# Nanobody design against a MarR family regulator

The target is a MarR family winged helix-turn-helix transcriptional regulator from Actinomycetes.

Target sequence: MSSRKRVGEQIADVMQELIAAAVLTNERIARSVGLNVVDFQTYGVLVRHGGPMTPGQLAQITELPSSTTTRVLDRLEAKGMVRREPDPDDRRKTWVHAVPFDHPGAGAAYASILRQMEEVNAGFTVAELETVVRYLDAVKHVR

Starting nanobody, numbered sequentially along the chain: QVQLVESGGGLVQPGRSLRLSCAASGYSIGFFLIAWYRQAPGKQRELVASIKSDGTAYYADSVKGRFTISRDNGKNTVYLQMNSLKPEDTAVYYCNVLGLGYWGQGTQVTVSS

Predicted starting complex, target first:
Amino acid sequence: MSSRKRVGEQIADVMQELIAAAVLTNERIARSVGLNVVDFQTYGVLVRHGGPMTPGQLAQITELPSSTTTRVLDRLEAKGMVRREPDPDDRRKTWVHAVPFDHPGAGAAYASILRQMEEVNAGFTVAELETVVRYLDAVKHVR
Amino acid sequence: QVQLVESGGGLVQPGRSLRLSCAASGYSIGFFLIAWYRQAPGKQRELVASIKSDGTAYYADSVKGRFTISRDNGKNTVYLQMNSLKPEDTAVYYCNVLGLGYWGQGTQVTVSS
């Protein structure tokens, strides 16, 4: 078996483990802030977008049905985590804004993960990390 | 302990500029979206600008073209350059990581003749 094939198989194994770990971590953090996983994931999409989104844009990225998206947004709004406001030029269009919530436990959990990642990265050269970035950027488009 | 500290606010005349700073401690900001929010008296906090780890920025329509968000990861700091300030920009300005963690005291910006 070629070195390229062997390393490719090693990457696939590690990625499966990484994905499983990320799912479990996300579930744990969602529970710690009193959210179900779907609501927490939807909030995360909105936050990572970095600006407001329509419910349709959220439904498209999350691949949720529109009725499910509405119920998720209702629950998040009731918890003060999103705010909906009509578009000034089209009252039928709604913009969803992430409202930052102050939860010390969630903040601490994310800070801990970040610190651990910095420690891991310190074990690699910049050139190695740049290669990792290039590879991960290339594979994020695979569906 | 993770903290964000805002500074650089002040009283200025319309049309002037201010540069706000958001200094982080307890973690590196290089991995995260950082956002500036503002809150005027009697109003909800609103997103002003955000910057992703890759440098991609978002600006609210009310500040687009006048404000610039940037980051200096070597100083663990995010900046908001505010040009052509208007009385409507009067607010307490806060920075935050993805809407997580603590809100500091903020920094007051007052635009008045």
């Amino acid at each position: 078996m070629s070195s390229r094939k062997r390393v490719g198989e090693q990457i696939a194994d590690v990625m499966q483990e990484l994905i499983a770990a990320a799912v479990l971590t996300n579930e744990r953090i969602a529970r710690s802030v009193g959210l179900n996983v779907v609501d927490f994931q939807t909030y995360g999409v909105l936050v990572r977008h970095g600006g407001p989104m329509t419910p349709g844009q959220l439904a498209q990225i999350t691949e949720l049905p529109s009725s499910t998206t509405t119920r998720v947004l209702d629950r998040l709004e009731a918890k003060g985590m999103v705010r909906r406001e009509p578009d000034p030029d089209d009252r039928r269009k709604t913009w969803v804004h992430a409202v930052p919530f102050d939860h010390p436990g969630a903040g601490a959990a994310y800070a801990s993960i970040l610190r651990q990642m910095e420690e891991v990265n310190a074990g690699f050269t910049v050139a190695e990390l740049e290669t990792v970035v290039r590879y991960l950027d290339a594979v994020k488009h695979v569906r | 302990q993770v903290q964000l500290v805002e500074s650089g606010g002040g009283l200025v005349q319309p049309g002037r500029s201010l540069r706000l700073s958001c200094a982080a401690s307890g973690y590196s900001i290089g991995f995260f979206l950082i956002a500036w929010y503002r809150q005027a008296p009697g109003k909800q906090r609103e997103l002003v600008a955000s910057i992703k780890s890759d440098g991609t920025a978002y600006y609210a329509d009310s500040v687009k073209g006048r404000f610039t968000i940037s980051r200096d990861n070597g100083k663990n700091t995010v900046y908001l350059q505010m040009n052509s300030l208007k009385p409507e920009d009067t607010a307490v300005y806060y920075c935050n990581v993805l809407g997580l963690g603590y809100w500091g005291q903020g920094t007051q910006v007052t635009v008045s003749s």

All structures and effects on binding are computed rather than measured, so they may be mistaken.

1. The double mutant G26K and S50G ranks far lower than the starting design, which remains the template. Binder G26 in CDR1 has no stable contact, whereas S50 in CDR2 rests against target G50 and hydrogen-bonds to its backbone. Glycine lacks the hydroxyl for that bond, a plausible cause of the drop. However, the mutant cannot be placed reliably on the target, and the lysine may also contribute.

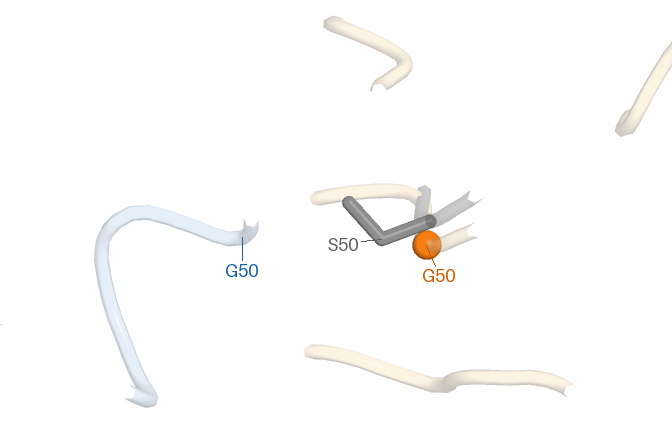
Binder mutation S50G beside target G50, with the old side chain in gray, the new one in orange and the target in blue. Throughout, dashed lines are the polar contacts of just the one model drawn; the text goes by what most predictions agree on, which may be fewer bonds.

2. Y58F with L98R is predicted to diminish binding. In CDR2, either ring at binder position 58 lies against the target's G50, G51 and P52 loop. In CDR3, R98 meets target V47 more fully than leucine does, but brings a positive charge near target R48. Repulsion may explain the loss, though the missing tyrosine hydroxyl cannot be ruled out. Neither mutation is kept.

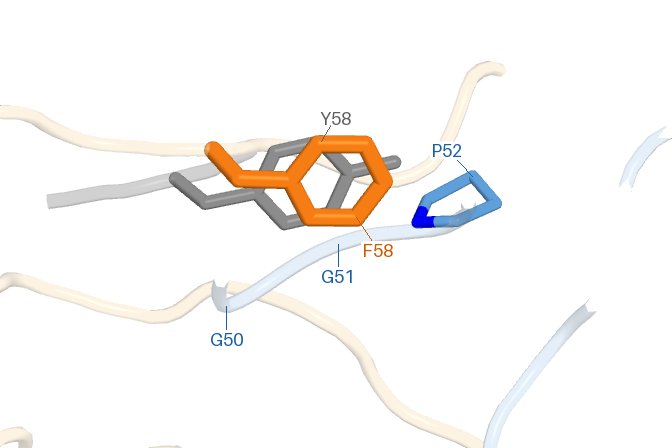
Binder mutation Y58F with target G50, G51 and P52.

3. Combining F31G and L100W gives a mutant that outperforms the template in silico and replaces it. Binder L100 in CDR3 leans on target Y110, while the larger tryptophan also reaches target V33, F40, Y43, M81, F101 and A106. Binder W103 gains contact with target D102. The indole probably suits this hydrophobic, aromatic pocket, but F31G may share the credit, even though CDR1 position 31 has no lasting contact before or after.

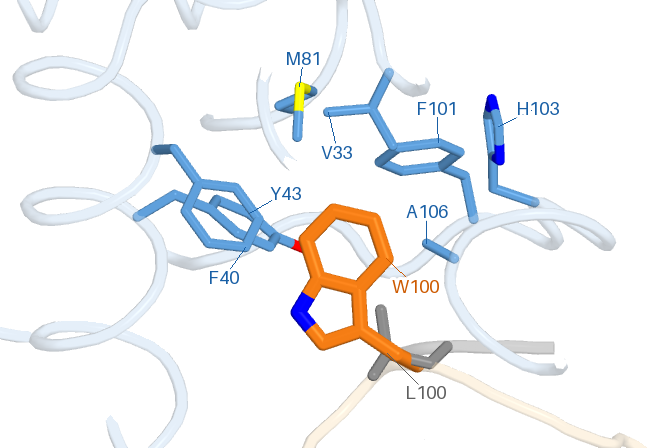
Binder mutation L100W among target V33, F40, Y43, M81, F101, H103 and A106.

4. F32W plus G101H ranks about level with the template and is not carried forward. Binder W32 contacts target L114 just as phenylalanine does, and H101, like the glycine before it, only skims the region around target D102. Binder L98 gains target V47, W100 trades target F40 and Y43 for L114, and binder V2 loses target A111. These shifts may cancel out.

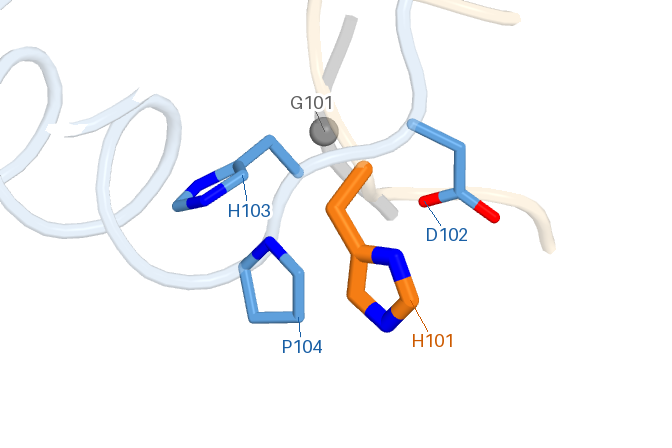
Binder mutation G101H near target D102, H103 and P104, with the old binder laid onto the new pose.

5. With Y27F and L98I, the nanobody is less likely to bind, by the model. In CDR1, binder Y27 sits against target L114, but F27 merely grazes target E118. Binder I98 settles onto target V47, while S50 loses its packing against target G50 and W100 exchanges target F40 and Y43 for G107. The losses seem to outweigh the gains, though neither mutation is isolated. The template stays.

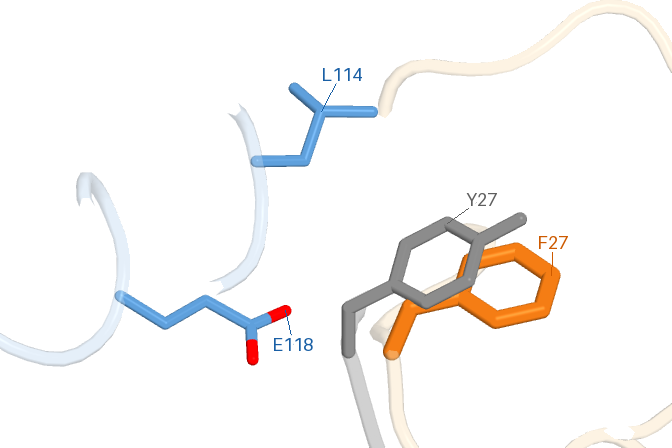
Binder mutation Y27F with target L114 and E118.

6. The mutant carrying L33Q and Y58W underperforms in silico and is dropped. Binder L33 in CDR1 only brushes target V47 through G50, whereas glutamine hydrogen-bonds to the backbone of target R48. Binder W58 keeps target G51 and P52 but loses G50, and W100 leaves target F40, Y43 and F101 while gaining L114. The bulkier ring may fit the loop poorly, or the new bond may not repay the cost of removing water from glutamine.

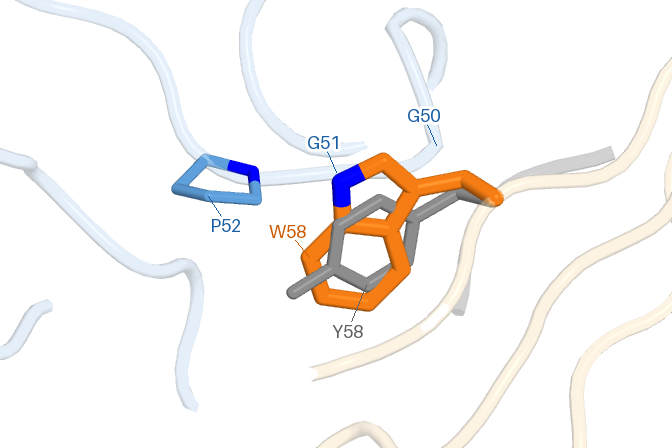
Binder mutation Y58W with target G50, G51 and P52.

7. L33G alone is predicted to boost binding, and this mutant becomes the template. Glycine gives up the leucine's faint contacts with target V47 through G50, so the gains lie elsewhere. Binder K52 now hydrogen-bonds to the backbone of target H49, and binder L98 meets target G50. Removing bulk probably lets these neighbors settle against the target loop. Binder W100 shifts as in the previous mutant, so its loss of target F40, Y43 and F101 does not by itself decide the outcome.

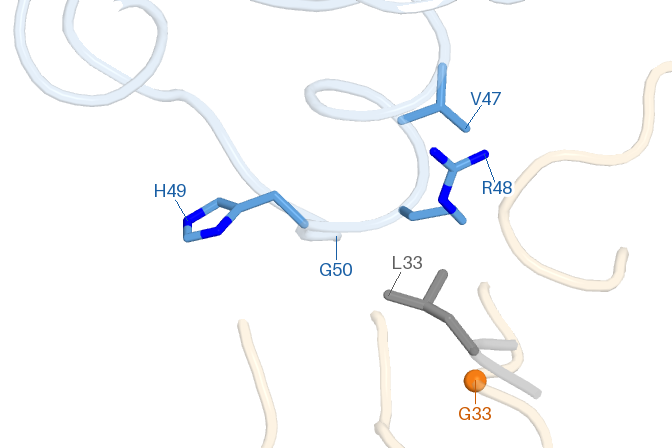
Binder mutation L33G with target V47, R48, H49 and G50.

8. Y58M together with G101R makes binding far less likely, by the model, and both are discarded. In the template, binder Y58 covers target G50, G51 and P52, and binder G101 shares a backbone hydrogen bond with target H103. The mutant has no dependable pose from which to read new contacts. Losing the flat ring, crowding a long charged side chain into CDR3, or both could be responsible.

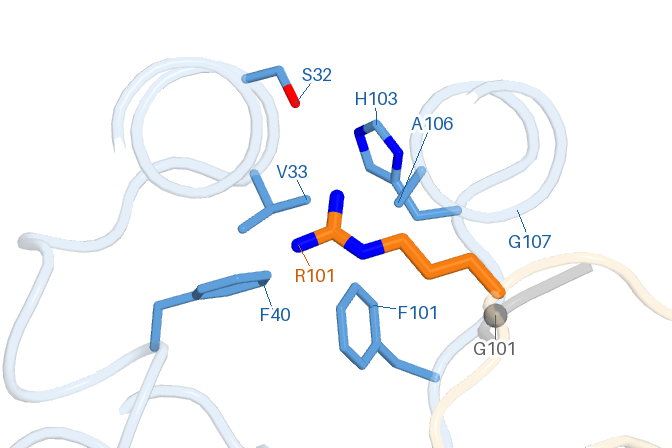
Binder mutation G101R, laid onto the earlier design's pose, with target S32, V33, F40, F101, H103, A106 and G107.

9. The single mutant L98E ranks lower, so leucine stays. Binder L98 lies against target R48 and G50, while glutamate makes only glancing contact with target V47 and R48. The bond from binder K52 to target H49 also disappears. An opposite charge near R48 might look attractive, but no salt bridge appears, which suggests that nonpolar fit matters more here than charge.

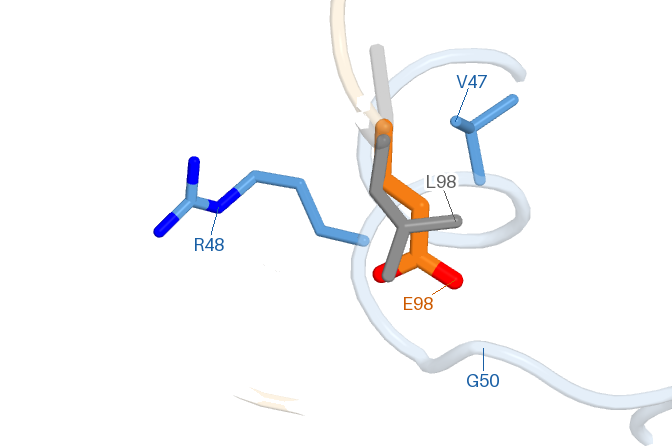
Binder mutation L98E with target V47, R48 and G50.

10. S28F leaves predicted binding essentially unchanged. In CDR1, binder S28 scarcely reaches target E118, and phenylalanine makes fuller contact with it. A nonpolar ring probably gains little from lying against a charged glutamate. The template keeps its serine.

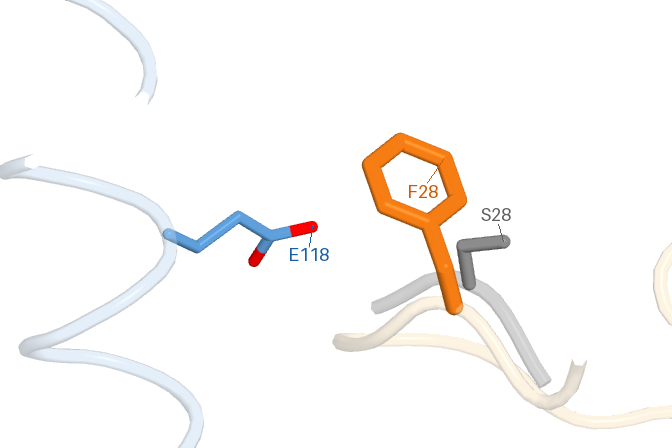
Binder mutation S28F with target E118.

11. The G99T mutant performs about as well as the template in silico and is not adopted. Binder G99 in CDR3 lightly touches target V47, R48 and Y110, and threonine stays similarly loose against V47 and Y110. Binder W103 loses a hydrogen bond to the backbone of target F101. A small side chain appears tolerable here but adds no firm contact.

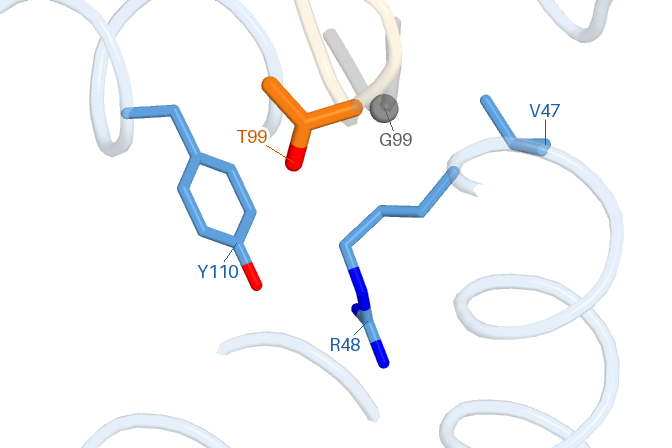
Binder mutation G99T with target V47, R48 and Y110.

12. Pairing L98R with G99I is predicted to diminish binding, leaving the template in place. Binder R98 gives up the leucine's packing against target R48 and G50 and only grazes V47. Binder I99 makes marginal contact with target V47 and Y110, and W103 again loses its bond to target F101. Since G99T loses that bond without a clear penalty, the missing leucine is a likelier cause, although isoleucine's bulk may contribute.

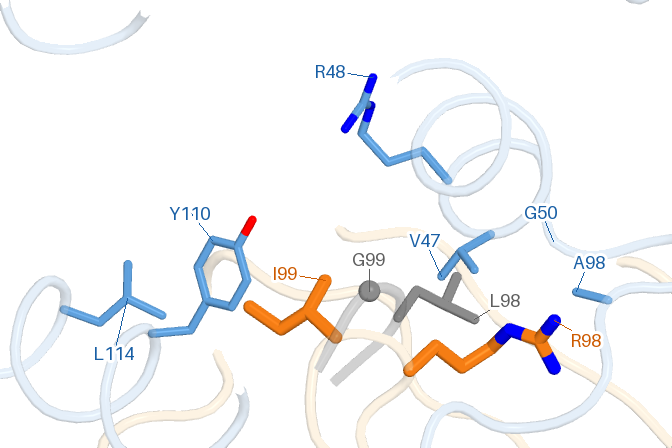
Binder mutations L98R and G99I with target V47, R48, G50, A98, Y110 and L114.

13. S53T with G101H ranks higher and becomes the template. Binder position 53 in CDR2 has no stable contact as either residue. Binder H101 preserves the glycine's backbone bond with target H103, and adds packing against target F101 and a bond from its own backbone to target Y110. Histidine is thus the likelier contributor, though it is not isolated. It makes only faint contacts in mutant 4, so its value may depend on context, such as having G33 or F32 in the binder.

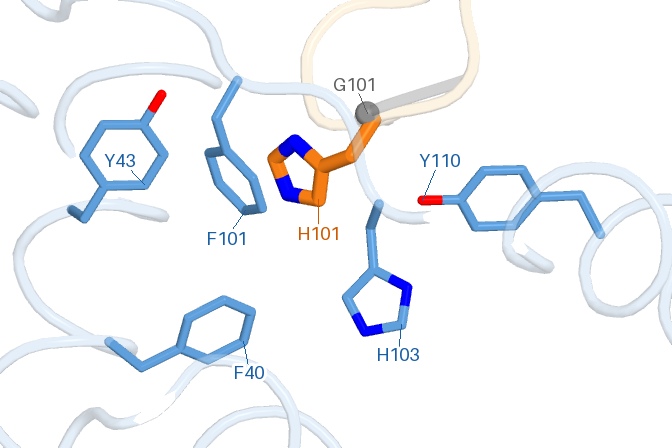
Binder mutation G101H with target F40, Y43, F101, H103 and Y110.

14. The combination of G31Y and G99I underperforms in silico and is set aside. Binder Y31 just reaches target N121, where glycine has no lasting contact, and I99 remains as loose as glycine against target V47, R48 and Y110. Binder H101 moves onto target V47 and P100, losing its packing with F101 and its backbone bond with H103. Binder Q44 loses target V99, while the S28 backbone gains a bond to target E118. The disturbance of CDR3 may account for part of the decline.

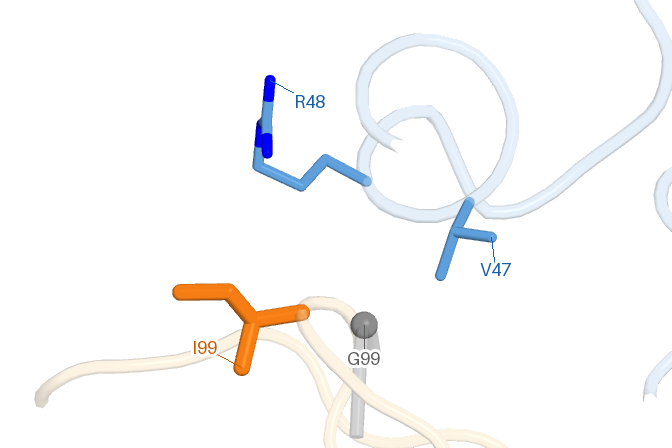
Binder mutation G99I with target V47 and R48.

15. On its own, G31Y makes the nanobody less likely to bind, by the model, and glycine is retained. Neither residue holds a steady contact with the target, so the contacts do not explain this result. An effect on CDR1 shape is possible. It also means that the previous decline cannot be assigned to G99I alone.

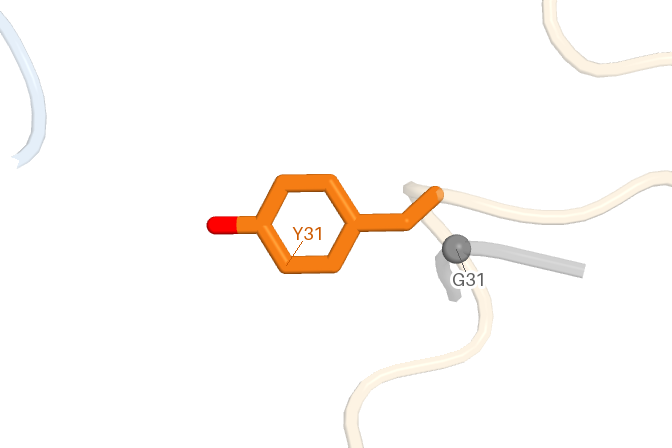
Binder mutation G31Y, with no target residue close enough to be drawn.

The best design overall is mutant 13, which carries F31G, L33G, S53T, L100W and G101H. It ranks far higher than the starting design, and its interface is predicted with moderate confidence.

Final sequence: QVQLVESGGGLVQPGRSLRLSCAASGYSIGGFGIAWYRQAPGKQRELVASIKTDGTAYYADSVKGRFTISRDNGKNTVYLQMNSLKPEDTAVYYCNVLGWHYWGQGTQVTVSS

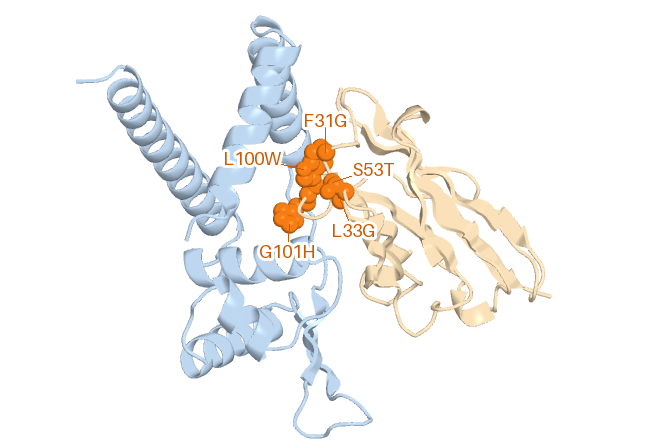
The whole final complex, with the target in pale blue, the binder in pale orange and the side chains that differ from the start as orange spheres.

Against this target, the predictions favor a CDR3 that combines hydrophobic packing with backbone hydrogen bonds. Binder position 100 appears to suit a large aromatic, with tryptophan ending up against target Y110 and L114, and binder V2, Y27 and F32 also gathering around L114. Leucine is preferred at binder position 98, against target R48 and G50. Histidine fits at 101 when it can meet target F101 and keep the backbone bond to H103. Binder Y102 covers target A106 and G107, while framework residues Y37, Q44, R45 and W103 engage the target loop from V99 to D102.

At the target's H49 to P52 loop, the predictions favor hydrogen-bonding side chains at binder S50 and K52, tyrosine at 58, and glycine at 33, which seems to leave room for its neighbors. The case for S50 and Y58 is less direct, because their replacements all come with a second mutation.

The predictions disfavor either charge at binder position 98 and tyrosine at 31. Paired mutations also suggest caution with phenylalanine at 27, isoleucine at 99 and especially arginine at 101, while a ring at 28 brings no predicted gain despite its added contact.